User: The target is the epoxyqueuosine reductase QueH from Eubacteriales, and the binder is a 65-residue minibinder.

Target sequence: MKEKCDTYVRFCTNELQPNRSTAYLNVKLADRKPSILLHACCGPCSTTCVERLAFDYNVTVFYYNPNIMDQEEYLLRKDNLIKFLDAFNNEYRDMTHVNYIEGDYKVEDFIKVTKSLCDEPEGGKRCDVCFELRLAETGRKANELGMDYFATAMAVSPHKDYASILKIGQSIGDAKNVKFLDMDFKKKNGFGRSVELSKKYGLYRQKFCGCEYARAMMKNHE

Starting binder: NLTPEEEFLQEAKALKAEGKGKNPNMLNALYDMESGLSAEQREAKLKLYYEQYKYAKKRKEEAEQ

Where is the site?

Model: On the target, it spans strand residues Ser35, Asn58, Thr60 and Asn99 to Ile101, the loop from Arg93 to Val98, and the stretch from Asn143 to Met147, along with Asp31, Arg32 and Asp86. The binder faces it mainly with its second and third helices. All structures and binding effects here are computed predictions, not measurements.

User: Each mutant is compared with the parent sequence, meaning the best design so far. What does changing the binder's glutamine 52 to lysine do?

Model: The mutant ranks far worse and is dropped. Gln52, in the third helix, lies against the target's Asn99 and Tyr100 and hydrogen bonds to the Tyr100 backbone. With lysine, no reliable binding pose emerges. A neutral amide probably suits this strand better than a longer, charged side chain.

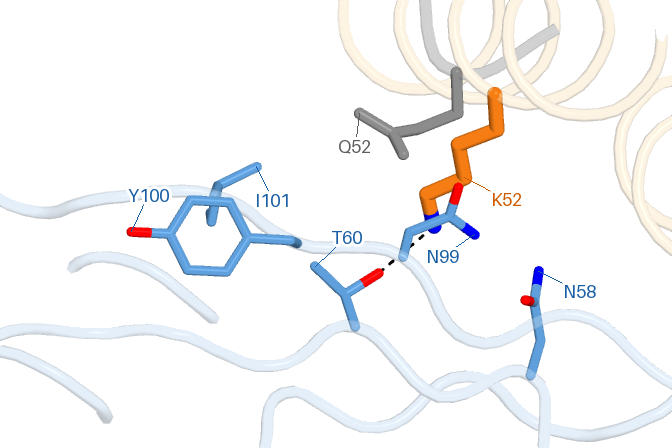
Glutamine 52 to lysine near the target's Asn99, Tyr100 and Ile101, with the old side chain gray, the new one orange and target residues blue. Throughout, dashed lines are the polar contacts of just the one model drawn; the discussion ignores those that don't recur across predictions.

User: And alanine 44 to valine, in the same helix?

Model: The modelled interface deteriorates, so alanine stays. Ala44 only grazes the target's Glu144 and Leu145, whereas valine packs against Leu145, and contacts appear elsewhere with the target's Met95 and Arg32. These gains don't explain the result, though valine's branched side chain is generally less suited to helices.

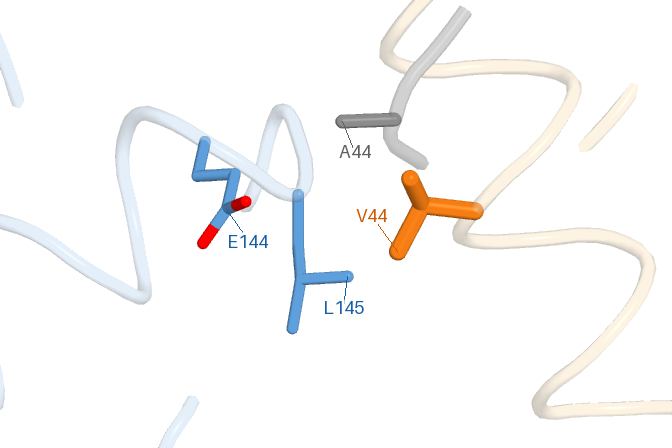
Alanine 44 to valine beside the target's Glu144 and Leu145.

User: What about tyrosine 31 to aspartate, in the second helix?

Model: It ranks about the same, and the parent sequence is retained. The tyrosine rests on the target's Asp31 and Arg32, while aspartate hardly reaches Arg32. The pose shifts, and the binder's Tyr49 loses its hydrogen bond to the target's Asn58. Neither the ring nor that bond seems essential here.

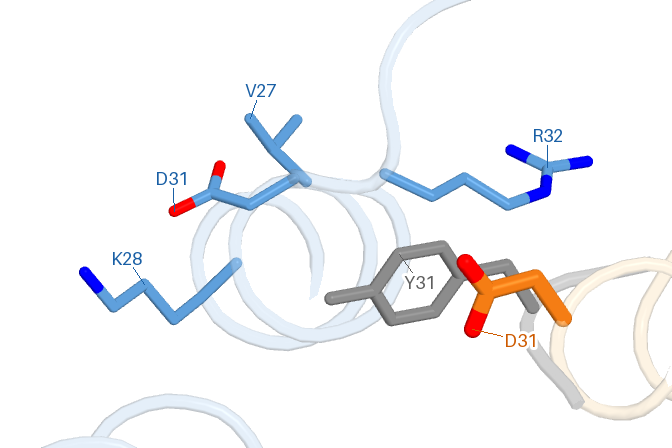
Tyrosine 31 to aspartate near the target's Val27, Lys28, Asp31 and Arg32.

User: How does lysine 45 to leucine fare?

Model: It is predicted to impair binding severely and is set aside. From the third helix, Lys45 hydrogen bonds to the target's Ser35 and the backbone of Gly146. Leucine's side chain can form neither bond, which may be why the mutant has no dependable pose.

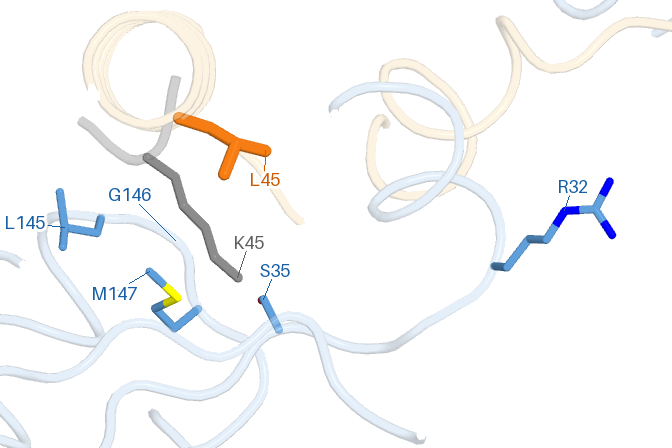
Lysine 45 to leucine near the target's Ser35, Gly146 and Met147.

User: What happens with proline 24 to lysine?

Model: The modelled interface improves, and this mutant becomes the parent sequence. In the second helix, Pro24 packs against the target's His97. Lysine keeps that contact and adds Thr96, so its long, flexible side chain plausibly covers more of the loop.

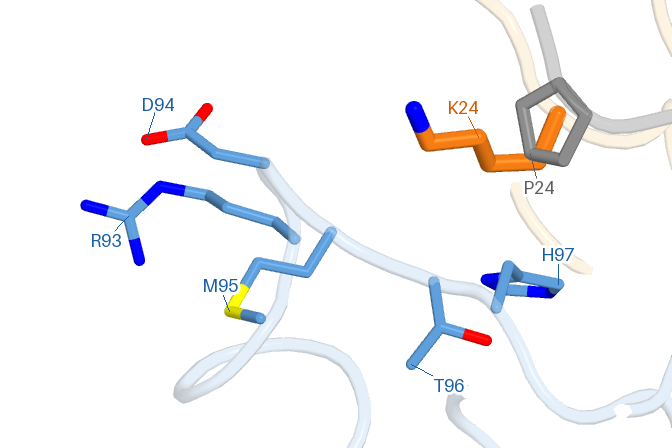
Proline 24 to lysine beside the target's loop from Arg93 to His97.

User: With Lys24 in place, what does lysine 45 to leucine do?

Model: Again it ranks far worse, with no trustworthy pose, and Lys45 stays. In this parent sequence the lysine sits near the target's Arg32, a like charge, but still bonds to Ser35 and Gly146. Those bonds apparently outweigh any repulsion.

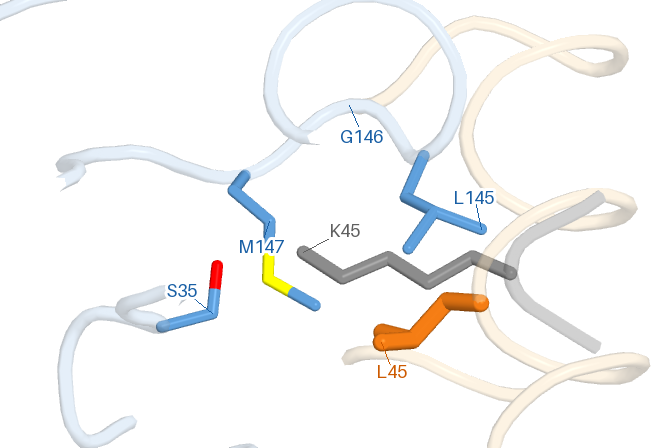
Lysine 45 to leucine, overlaid on the parent sequence's pose, near the target's Ser35 and Gly146.

User: And aspartate 32 to phenylalanine?

Model: The modelled interface deteriorates sharply, so the substitution is discarded. The binder's Asp32, in the second helix, forms a salt bridge with the target's Arg32. Phenylalanine leaves the pose uncertain, probably because it removes that pairing and puts a bulky nonpolar ring in polar surroundings.

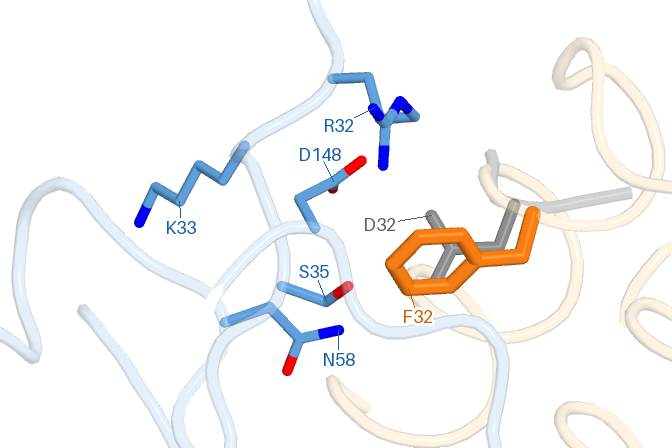
Aspartate 32 to phenylalanine, overlaid on the parent sequence's pose, near the target's Arg32, Lys33 and Asn58.

User: What about asparagine 25 to isoleucine?

Model: This is predicted to improve binding and joins Lys24 in the parent sequence. Asn25, in the second helix, hydrogen bonds to the target's Asn99, whereas isoleucine packs against His97. The binder's Lys24 leaves His97 to rest on the target's Asp94 and bond to its backbone, and the binder's Asp32 gains a hydrogen bond to the target's Asn58. The benefit may come from both nonpolar packing on the histidine ring and these rearrangements.

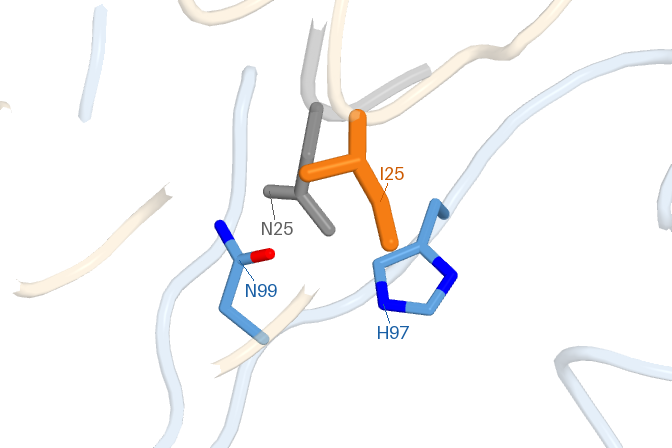
Asparagine 25 to isoleucine beside the target's His97 and Asn99.

User: How does leucine 48 to glutamine compare?

Model: It ranks far worse and is not kept. Leu48, in the third helix, nestles against the target's Asn99, Ile101 and Leu145. Glutamine yields no convincing pose, likely because a polar amide is costly to bury against this largely hydrophobic patch.

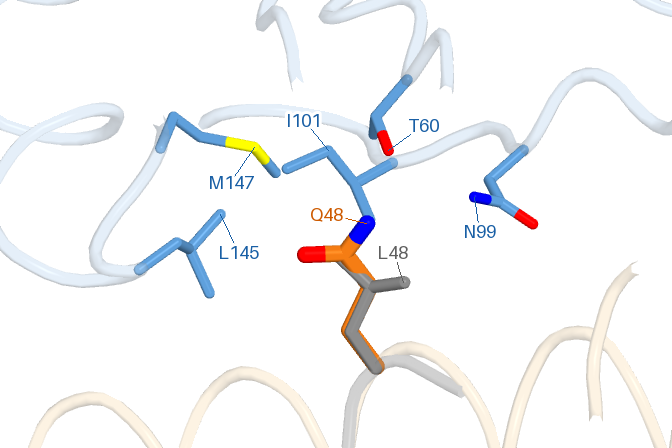
Leucine 48 to glutamine, overlaid on the parent sequence's pose, near the target's Asn99, Ile101 and Leu145.

User: And lysine 45 to leucine, now that Ile25 is present?

Model: Predicted binding is once more greatly impaired, so lysine remains. Here Lys45 packs against the target's Met147 as well as bonding to Ser35 and Gly146. Leucine merely brushes Leu145 and Met147, and the pose moves. The binder's Lys24 loses its bond to the target's Asp94, and the binder's Tyr31 comes off the target's Val27. This suggests that Lys45 helps position the whole binder.

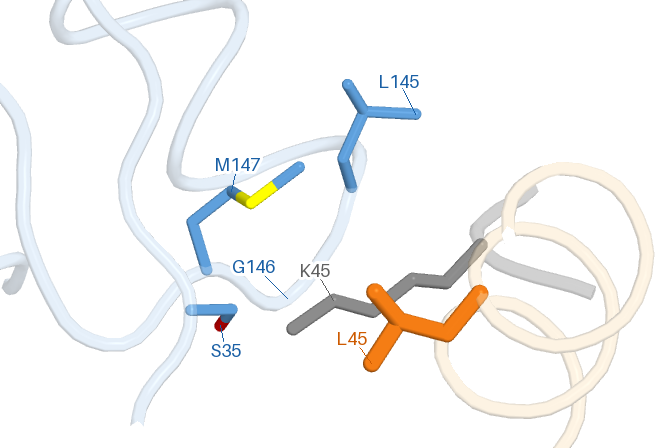
Lysine 45 to leucine near the target's Ser35, Leu145, Gly146 and Met147.

User: What does leucine 48 to methionine do?

Model: The ranking is essentially unchanged, and leucine stays. Methionine keeps the contact with the target's Ile101 and trades Asn99 and Leu145 for Thr60 and Met147. Taken with the glutamine mutant, this suggests that hydrophobic character matters more here than exact shape.

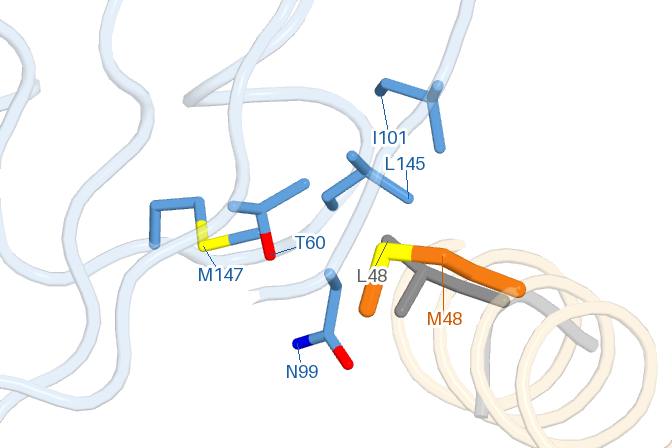
Leucine 48 to methionine among the target's Thr60, Asn99, Ile101, Leu145 and Met147.

User: And leucine 37 to methionine?

Model: The modelled interface holds steady, so the parent sequence stands. From the loop between the binder's second and third helices, both side chains lie against the target's Gly146. Either nonpolar residue seems able to cover that spot.

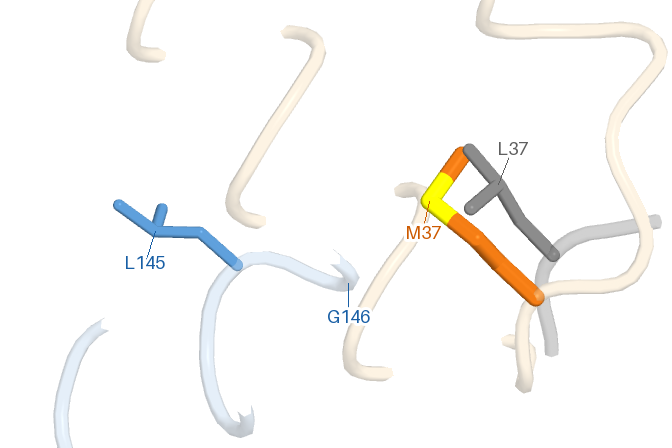
Leucine 37 to methionine beside the target's Leu145 and Gly146.

User: What about leucine 30 to glutamate?

Model: The mutant ranks worse and is left behind. Neither residue at this second-helix position makes lasting contact with the target, yet the pose shifts. The binder's Lys45 loses the target's Ser35 and Met147, and its Tyr31 loses Val27, while its Leu48 gains Thr60. The effect looks indirect, perhaps through altered packing within the binder.

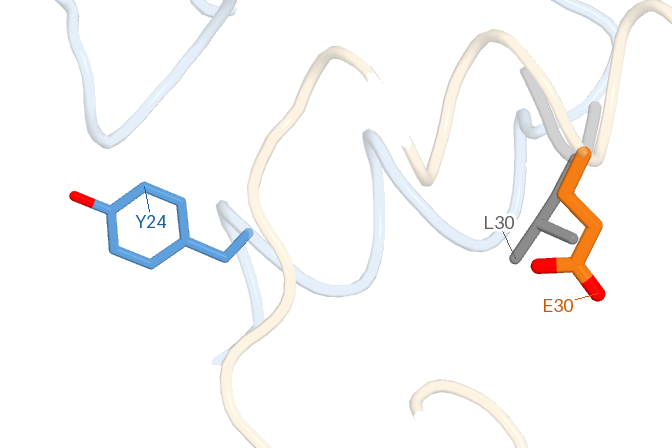
Leucine 30 to glutamate, shown with the target's Tyr24.

User: How does isoleucine 25 to lysine fare?

Model: The modelled interface deteriorates badly, and Ile25 is retained. Isoleucine packs on the target's His97, but with lysine there is no credible pose. Since neutral asparagine also supports a pose, the trouble is probably lysine's charge or length rather than polarity alone.

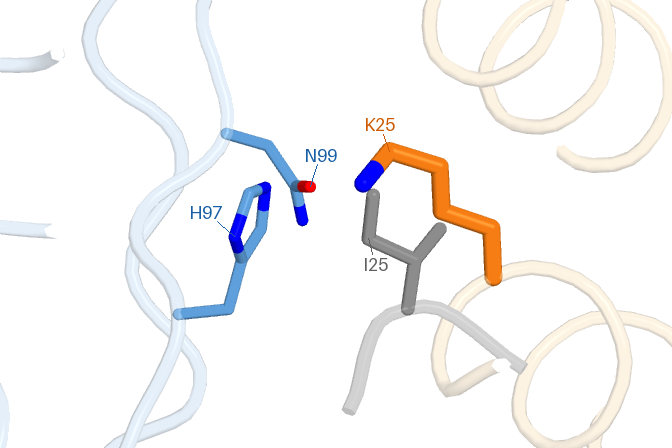
Isoleucine 25 to lysine beside the target's His97 and Asn99.

User: And glutamine 41 to glutamate?

Model: It ranks far worse and is not carried forward. Gln41, in the third helix, hydrogen bonds to the backbone of the target's Asn143 and packs against Leu145 and Gly146. Glutamate gives no reliable pose despite its similar shape. It likely fails because it cannot donate a hydrogen bond and brings negative charge toward the backbone carbonyls at the end of a target helix.

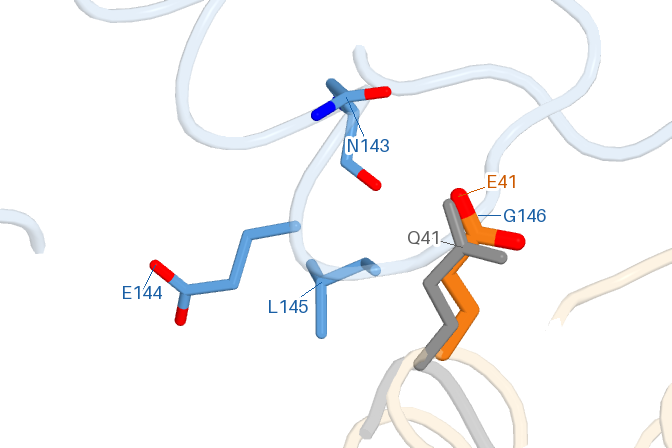
Glutamine 41 to glutamate, overlaid on the parent sequence's pose, near the target's Asn143 to Gly146.

User: What does the neighboring substitution, glutamate 40 to glutamine, do?

Model: Predicted binding hardly changes, so Glu40 stays. Both residues only skim the target's Glu144, and the binder's Tyr31 loses contact with the target's Val27 at no evident cost. Charge seems to matter little at this peripheral position.

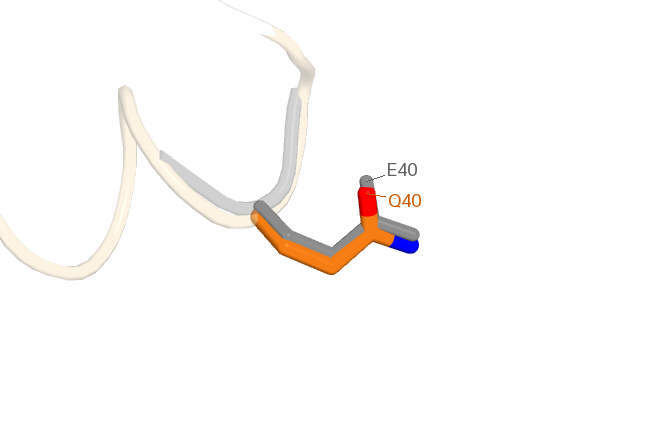
Glutamate 40 to glutamine, with no target residue close enough to be drawn.

User: Which design is best overall?

Model: The one combining proline 24 to lysine with asparagine 25 to isoleucine. It ranks far better than the starting binder, and its interface is predicted with confidence.

Final binder: NLTPEEEFLQEAKALKAEGKGKNKIMLNALYDMESGLSAEQREAKLKLYYEQYKYAKKRKEEAEQ

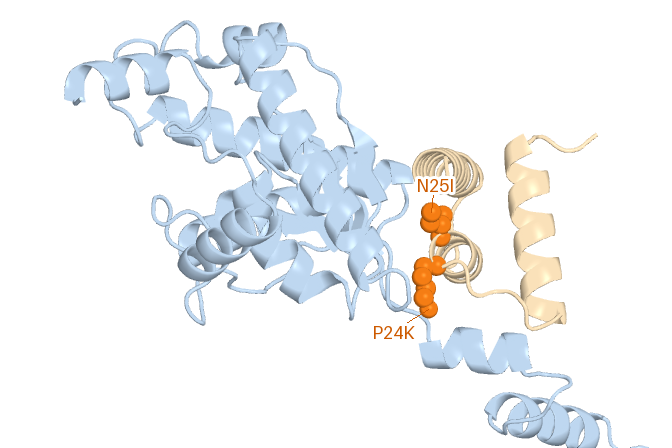
The final complex, with the target pale blue, the binder pale orange and the side chains that differ from the start as orange spheres.

User: So what does this target want from a binder?

Model: On the binder's third helix, the predictions favor glutamine at 41 and 52 and lysine at 45, all hydrogen bonding to the target's backbone, with the lysine also reaching Ser35. Position 48 needs a hydrophobic side chain, leucine or methionine, against the target's Ile101.

On the second helix, they favor lysine at 24 along the target's loop around Asp94, isoleucine at 25 against His97, and aspartate at 32 near Arg32 and Asn58. The binder's Asn28 also bonds to the target's Asn58, and its Tyr55 and Arg59 engage Asp86, but these positions are untested. Binder positions 31, 37 and 40 tolerate the substitutions tried.

The predictions argue most strongly against lysine at binder positions 25 or 52, phenylalanine at 32, glutamate at 41, leucine at 45 and glutamine at 48. They also disfavor valine at 44 and glutamate at 30, so an added contact is no guarantee of improvement, and a residue that doesn't touch the target can still matter.